# Substitutions in a minibinder against HNH endonuclease

The target was HNH endonuclease.

Target sequence: MSDFPSAEQQARDLLDRVRDAENILPGTLASDITEELSRLRAQETRIRKLAERAATVRAWSEPDGPTCDEANARNELGEDILSALDTEGEQ

Starting binder sequence: SEAREAIIEQAHRILILLKEELPRSPEMIAIHKIHREINRRLAEPRPDPEEVKALVDRFLAGVAPLMPRLPPGARPELERYVRELGAAAEELVA

Predicted starting complex, target first:
């Protein structure tokens, strides 16, 4: 085993540091983190819904709606955003 | 051209109908990518009609296995769009 910490040891060290921070102010820190995670998840949900709407925009009849070109562009953008949110590992 | 506009319109209608009726899937993502290529080729100043037709044929080949997954009520509508898209692609190369 080398003198340099392995990736496993580095991850364990990081988790210990998080636990130590929680022990100092555990209730307040945990509550702040939970609130922030909830806000981020709500933001992700809103973005996903917008992307889903963009991905399914239907071209309207000529007088009152996006042209097929405009709808197709929104569909493409919506699908790109959904792919990014799904974190499939590739672009 | 009338054929160009028909291709854009019918391919859009096919894609949206499938997205409305079927869950998102790798097969749906694949046909969307081909659809994107069709639109890009048609946006060029002088699109190669044979290349566009080949892309339309690939698009329709990807659509065909999805048709049995549709509710029976939606299938006649999709079949009409498929026929119209194919006819427009044939007219483009004529």
């Amino acid at each position: 085993m080398s003198d340099f910490p392995s990736a496993e040891q580095q991850a364990r060290d990081l988790l210990d540091r998080v636990r130590d921070a929680e022990n100092i102010l555990p209730g307040t820190l945990a509550s702040d983190i939970t609130e922030e995670l909830s806000r981020l998840r709500a933001q992700e949900t809103r973005i996903r819904k917008l992307a889903e709407r963009a991905a399914t925009v239907r071209a309207w009849s000529e007088p009152d709606g996006p042209t097929c070109d405009e709808a197709n562009a929104r569909n493409e953008l919506g699908e790109d955003i959904l792919s990014a949110l799904d974190t499939e590992g590739e672009q | 051209s009338e054929a160009r506009e028909a291709i854009i319109e019918q391919a859009h209608r096919i894609l949206i109908l499938l997205k409305e009726e079927l869950p998102r899937s790798p097969e749906m993502i694949a046909i969307h990518k081909i659809h994107r290529e069709i639109n890009r080729r048609l946006a060029e100043p002088r699109p190669d009609p044979e290349e566009v037709k080949a892309l339309v044929d690939r698009f329709l080949a990807g659509v065909a296995p999805l048709m049995p997954r549709l509710p029976p009520g939606a299938r006649p509508e999709l079949e009409r769009y498929v026929r119209e898209l194919g006819a427009a692609a044939e007219e483009l190369v004529a």

All structures were predicted, and every outcome was computed from the modelled interface rather than measured.

Round 1. Glutamate in place of Ala6, in the binder's first helix, ranked better than the starting design. Neither side chain made steady contact with the target, and binder Arg40 lost its salt bridge to target Glu76, so the contacts did not explain the gain. This variant became the baseline.

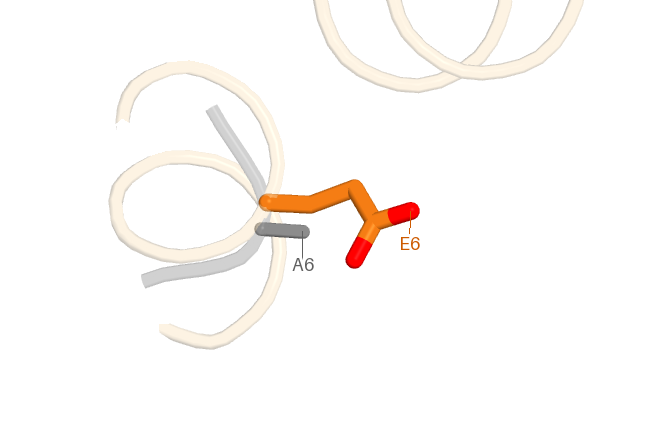
Glutamate in place of binder Ala6, with the old side chain gray and the new one orange; target residues, blue in the close-ups, are too distant to appear here. Dashes in these pictures mark polar contacts in a single prediction; the discussion ignores those that don't recur across predictions.

Round 2. Tryptophan in place of His12, valine in place of Lys19 and asparagine in place of Arg24 ranked far worse and were discarded. In the binder's first helix, His12 had hydrogen-bonded to target Asn72 and the Ala59 backbone, while Lys19 had formed a salt bridge with target Glu79. Arg24, in the following loop, had paired with target Glu79 and Asp86. The variant could not be placed reliably, perhaps because of the bulkier ring, the lost positive charges or both.

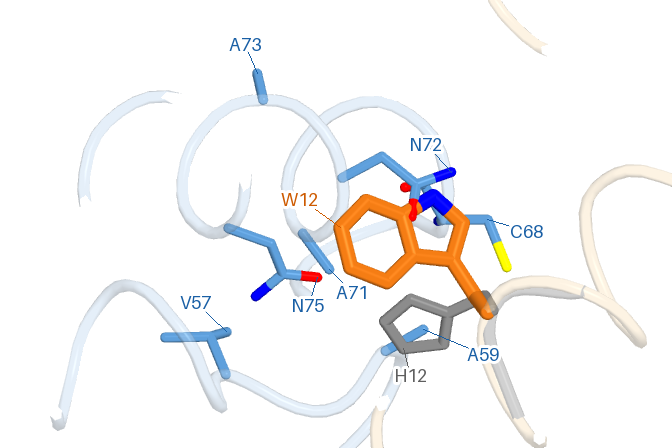
Tryptophan in place of binder His12, with target Ala59, Cys68, Asn72 and Asn75.

Round 3. Phenylalanine in place of His32, in the binder's second helix, left predicted affinity about the same and was not kept. Histidine had rested against target Asn75 and Glu79, whereas phenylalanine retained only the Glu79 contact. The histidine's polar nitrogens therefore seemed dispensable here.

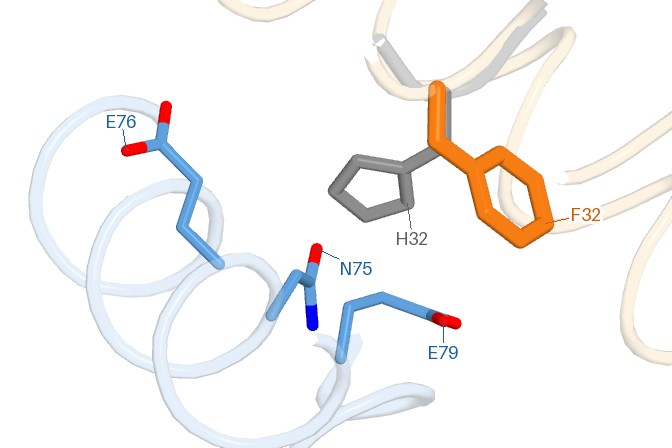
Phenylalanine in place of binder His32, with target Asn75, Glu76 and Glu79.

Round 4. With alanine in place of Glu6 and glutamine in place of Glu9, predicted affinity was lower, and the baseline stood. Glutamine lay against target Cys68 as glutamate had, although binder His12 lost contact with target Arg58. Undoing the substitution from round 1 may have accounted for the decline, leaving the effect of glutamine uncertain.

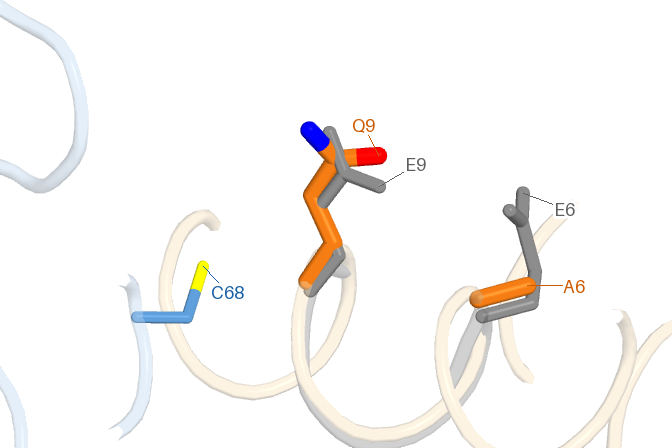
Glutamine in place of binder Glu9 and alanine in place of Glu6, with target Cys68.

Round 5. Alanine in place of Arg36 and leucine in place of Asn39, both in the binder's second helix, ranked far worse and were dropped. Arg36 had lain along target Glu76 and formed salt bridges with it and Asp80, while Asn39 had only grazed target Asn72 and Glu76. No dependable binding arrangement emerged. Removing the positive charge from this acidic patch was the likelier cause, though neither substitution was tested alone.

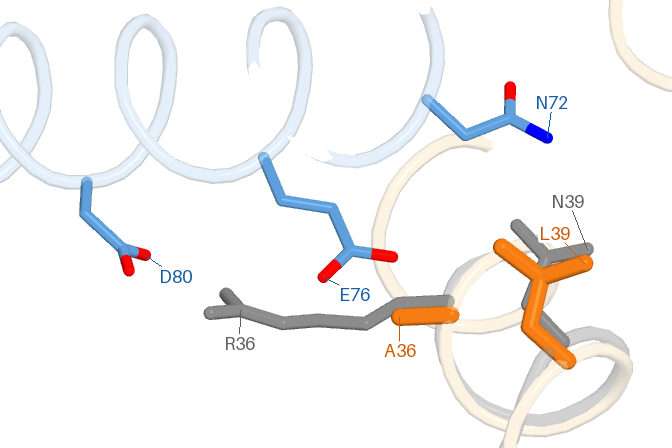
Alanine in place of binder Arg36 and leucine in place of Asn39, with target Asn72, Glu76 and Asp80.

Round 6. Aspartate in place of Ile16 and histidine in place of Arg36 gave much lower predicted affinity and were not retained. Binder Ile16 had offered a nonpolar surface to target Thr56 and Arg58. The variant's position was uncertain, but partly burying a carboxylate there could be costly, and the shorter, mostly neutral histidine was unlikely to replace arginine's salt bridges.

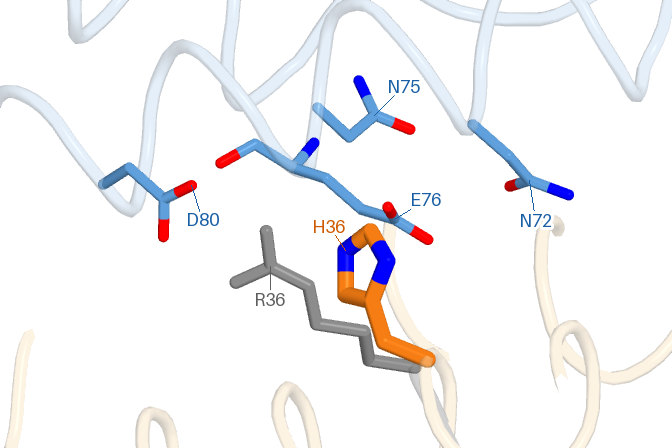
Histidine in place of binder Arg36, with target Asn72, Asn75, Glu76 and Asp80.

Round 7. A variant with alanine in place of Glu9, aspartate in place of Glu20 and aspartate in place of Arg36 ranked far worse and was set aside. Binder Glu9 had touched target Cys68, and binder Glu20 had formed a salt bridge with target Arg58. No reliable complex was predicted. The shorter side chains may have fallen out of reach, and Asp36 may have repelled target Glu76 and Asp80.

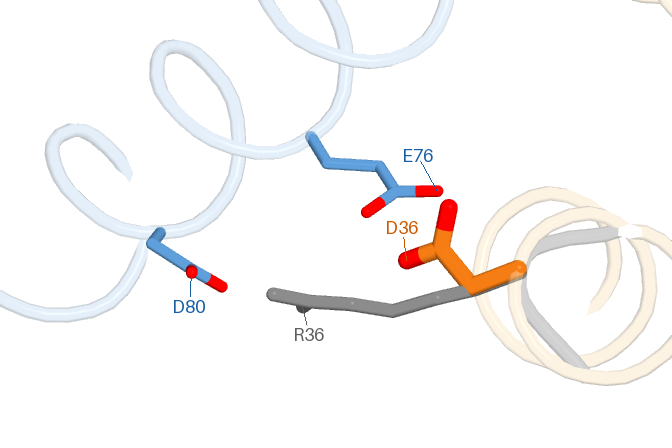
Aspartate in place of binder Arg36, with target Glu76 and Asp80.

Round 8. Leucine in place of Ile8 and methionine in place of Ile29 lowered predicted affinity sharply and were rejected. Binder Ile8 had only brushed target Cys68, Asp69 and Asn72, and binder Ile29 had scarcely reached target Glu79. Such marginal contacts did not explain why two conservative substitutions left the binder without a clear placement.

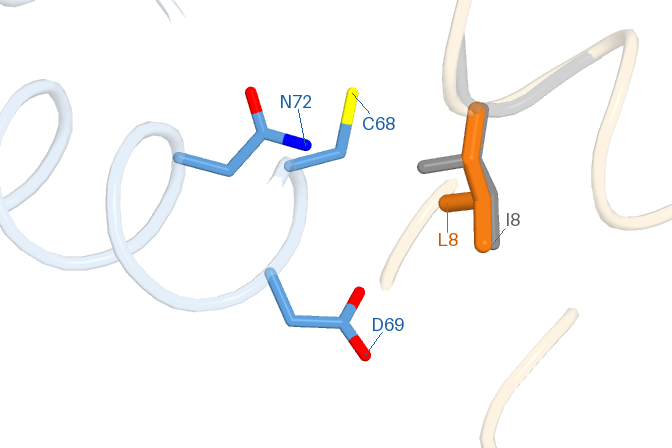
Leucine in place of binder Ile8, with target Cys68, Asp69 and Asn72.

Round 9. Alanine in place of Ile8 together with aspartate in place of Arg24 ranked far worse, leaving the baseline unchanged. Binder Ile8 had been peripheral, but Arg24 had leaned on target Leu82 while bridging Glu79 and Asp86. The new geometry was unresolved; a negative charge facing those two acids was a plausible cause.

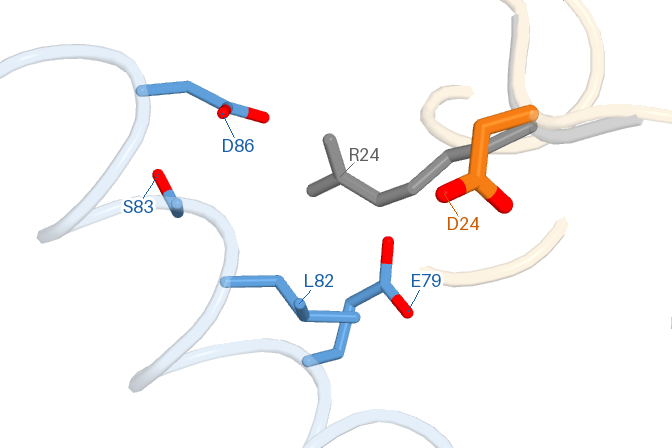
Aspartate in place of binder Arg24, with target Glu79, Leu82, Ser83 and Asp86.

Round 10. Arginine in place of Lys19 ranked worse and was not adopted. It preserved the contact with target Thr56 and the salt bridge to Glu79, but lost lysine's hydrogen bond to the target Ala55 backbone. The binder shifted: its Ile8 met target Ala59 and its Arg36 met target Asn72, while its His12 lost hold of Ala59 and its Glu9 left target Cys68. Charge alone was apparently insufficient, and the broader guanidinium group may have fitted less well.

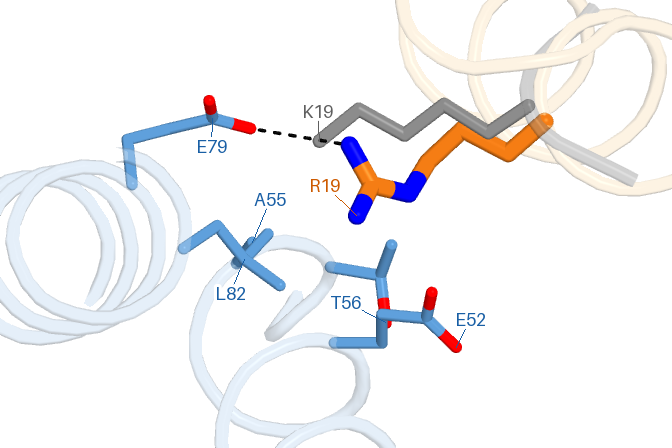
Arginine in place of binder Lys19, with target Ala55, Thr56 and Glu79.

Round 11. With leucine in place of Lys19, histidine in place of Arg24 and asparagine in place of His32, the design ranked far worse and was discarded. All three original binder residues had contacted target Glu79, Lys19 and Arg24 through salt bridges. The variant had no trustworthy placement, possibly because that acid had lost its positive partners.

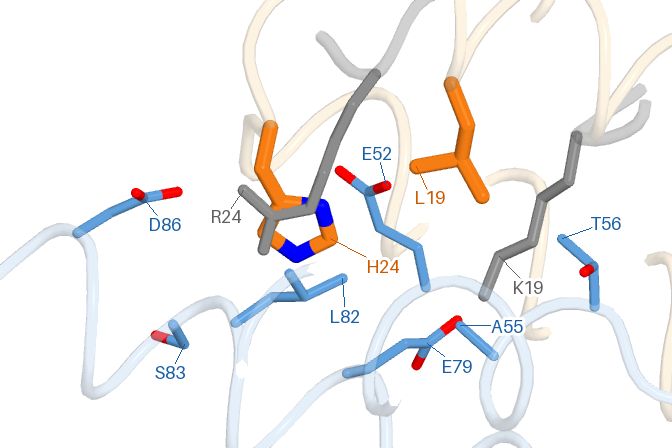
Histidine in place of binder Arg24 and leucine in place of Lys19, with target Ala55, Thr56, Glu79 and Asp86.

Round 12. Lysine in place of Arg24 gave far lower predicted affinity and was not kept. Although the charge was conserved, this substitution alone left the binding arrangement uncertain. Spanning target Glu79 and Asp86 while lying against Leu82 probably depended on arginine's reach and its flat guanidinium group, which can donate hydrogen bonds across a wider span.

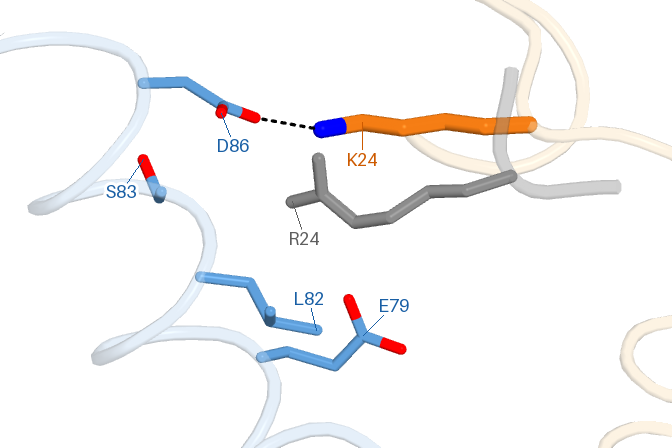
Lysine in place of binder Arg24, with target Glu79, Leu82, Ser83 and Asp86.

Round 13. Histidine in place of Ile8 and isoleucine in place of His12 ranked far worse, and the baseline held. Binder His12 had nestled against target Arg58 and Ala59, making hydrogen bonds that an isoleucine side chain cannot form. A histidine one helical turn away apparently did not compensate, although the predicted complex was too uncertain to show why.

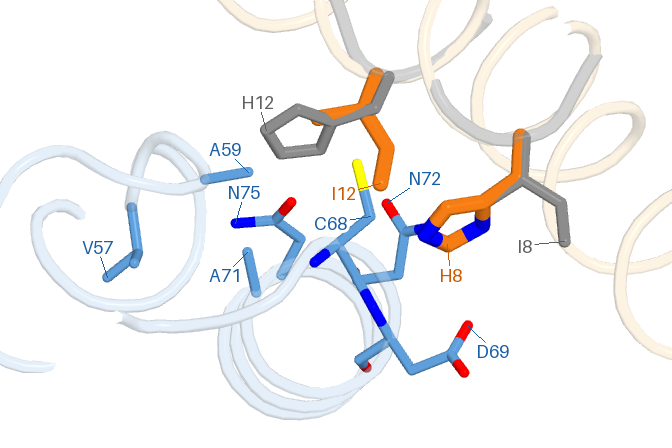
Isoleucine in place of binder His12 and histidine in place of Ile8, with target Ala59, Cys68, Asp69 and Asn72.

Round 14. Lysine in place of His12, isoleucine in place of Arg24 and leucine in place of His35 greatly lowered predicted affinity and were dropped. Binder His35 had only skimmed target Asn72, whereas the other two had supplied hydrogen bonds and salt bridges. No clear binding mode emerged; given round 12, losing Arg24 might have been enough.

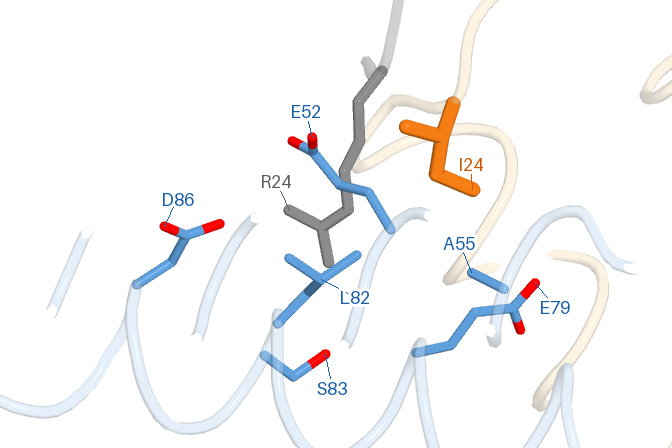
Isoleucine in place of binder Arg24, with target Glu79, Leu82 and Asp86.

Round 15. Tyrosine in place of Arg36 ranked far worse and was rejected. A neutral ring could not reproduce the salt bridges to target Glu76 and Asp80, and the binder was no longer placed with confidence. This single substitution supported the inference from rounds 5 to 7 that the position needed a long, positive side chain.

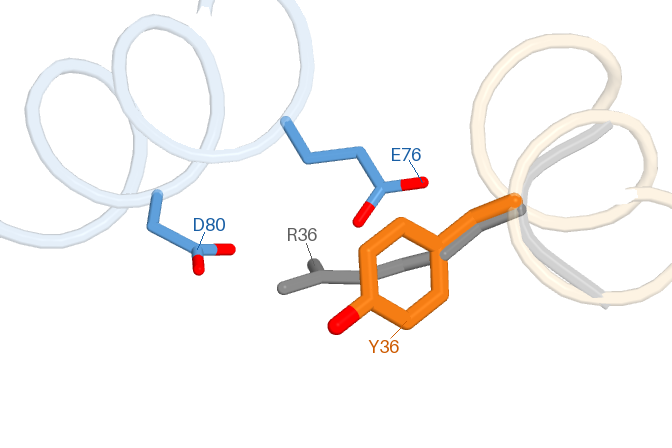
Tyrosine in place of binder Arg36, with target Glu76 and Asp80.

Round 16. With valine in place of Ile8, tyrosine in place of Glu9 and threonine in place of Ser25, predicted affinity was higher, and all three entered the baseline. Valine grazed the same target residues as isoleucine, tyrosine took over the contact with target Cys68, and binder loop position 25 still had no steady partner. Binder Lys19 lost its hydrogen bond to target Ala55. The aromatic ring may have offered a better packing surface, but the contacts did not explain the gain or single out one substitution.

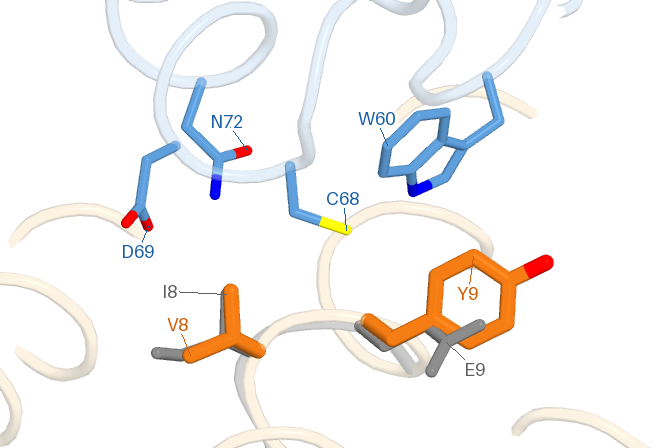
Valine in place of binder Ile8 and tyrosine in place of Glu9, with target Trp60, Cys68, Asp69 and Asn72.

Round 17. Arginine in place of His12, lysine in place of His35 and alanine in place of Arg36 ranked far worse than the updated baseline and were discarded. The variant could not be positioned reliably. New positive charges at binder positions 12 and 35 apparently did not make up for losing His12's fit against target Ala59 and Asn72 and Arg36's salt bridges.

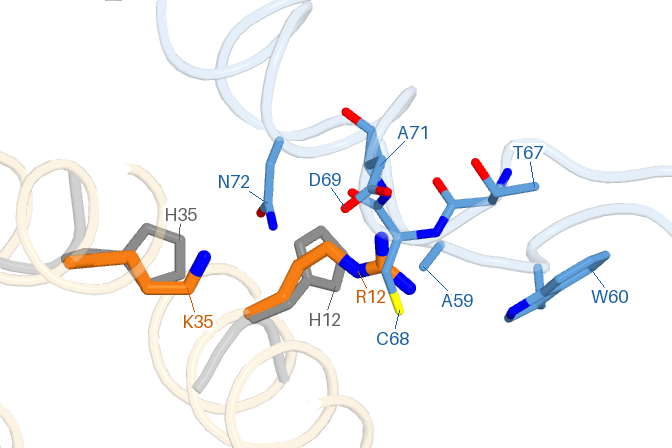
Arginine in place of binder His12 and lysine in place of His35, with target Ala59, Trp60, Cys68 and Asn72.

Round 18. Serine in place of Ala43, in the binder's second helix, ranked about level with the baseline and was not carried forward. Neither residue engaged the target consistently, which fitted the neutral result.

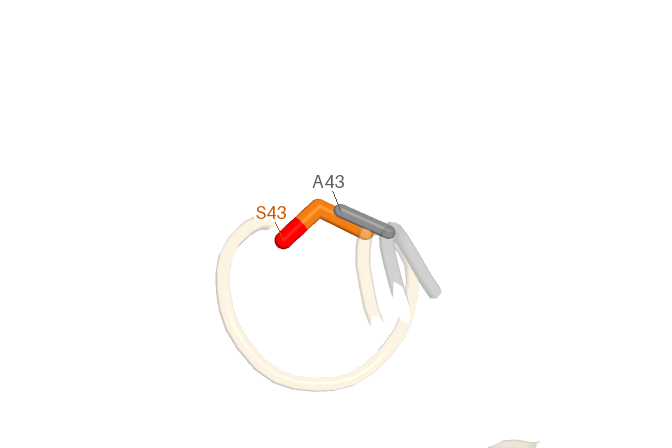
Serine in place of binder Ala43, with no target residue near enough to be drawn.

Round 19. Alanine in place of Val8 and asparagine in place of His35 ranked better and were both kept. Binder Asn35 hydrogen-bonded to target Asn72, which histidine had merely brushed, while Ala8 stayed peripheral. The binder also gained hydrogen bonds from His12 to target Asn75, from Lys19 to the target Ala55 backbone and from Arg24 to the target Glu79 backbone. Its Tyr9 lost contact with target Cys68, as did its His32 with target Asn75. The smaller side chains may have let the helices settle more favorably, but their contributions were not separated.

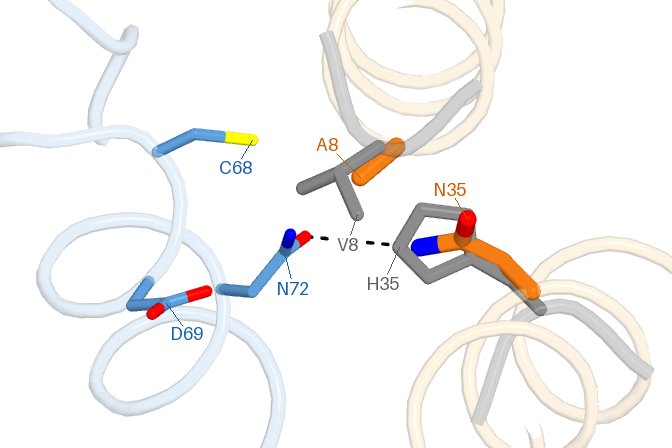
Alanine in place of binder Val8 and asparagine in place of His35, with target Cys68, Asp69 and Asn72.

The design from round 19 was the best overall, ranking far better than the start, with a confidently predicted interface. It carried Glu6, Ala8, Tyr9, Thr25 and Asn35.

Final binder sequence: SEAREEIAYQAHRILILLKEELPRTPEMIAIHKINREINRRLAEPRPDPEEVKALVDRFLAGVAPLMPRLPPGARPELERYVRELGAAAEELVA

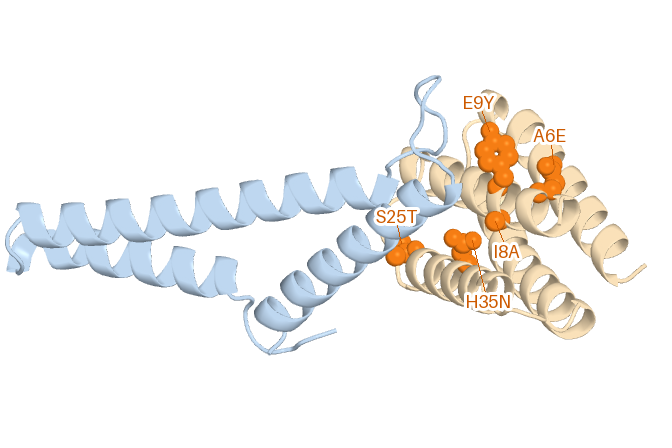
The whole final complex, with the target pale blue, the binder pale orange and the side chains that differ from the start as orange spheres.

The predictions favored a binder that met the target's acidic helical face with specific positive side chains. The clearest cases were arginine at binder position 24, for target Glu79 and Asp86, and arginine at 36, for target Glu76 and Asp80. At 19, lysine was preferred to arginine, reaching both target Glu79 and the Ala55 backbone.

Three other binder residues also carried the modelled interface, though they were changed only in combinations: His12, a compact ring hydrogen-bonding to target Ala59, Asn72 and Asn75; nonpolar Ile16 against target Thr56 and Arg58; and acidic Glu20 paired with target Arg58. Gains came around this core. The best design had a small residue at 8, tyrosine at 9 against target Trp60 and an amide at 35 for target Asn72, along with Glu6, whose benefit remained unexplained. Position 32 accepted either histidine or phenylalanine. The predictions disfavored removing or reversing the key positive charges, variants that replaced His12, and treating lysine and arginine as interchangeable.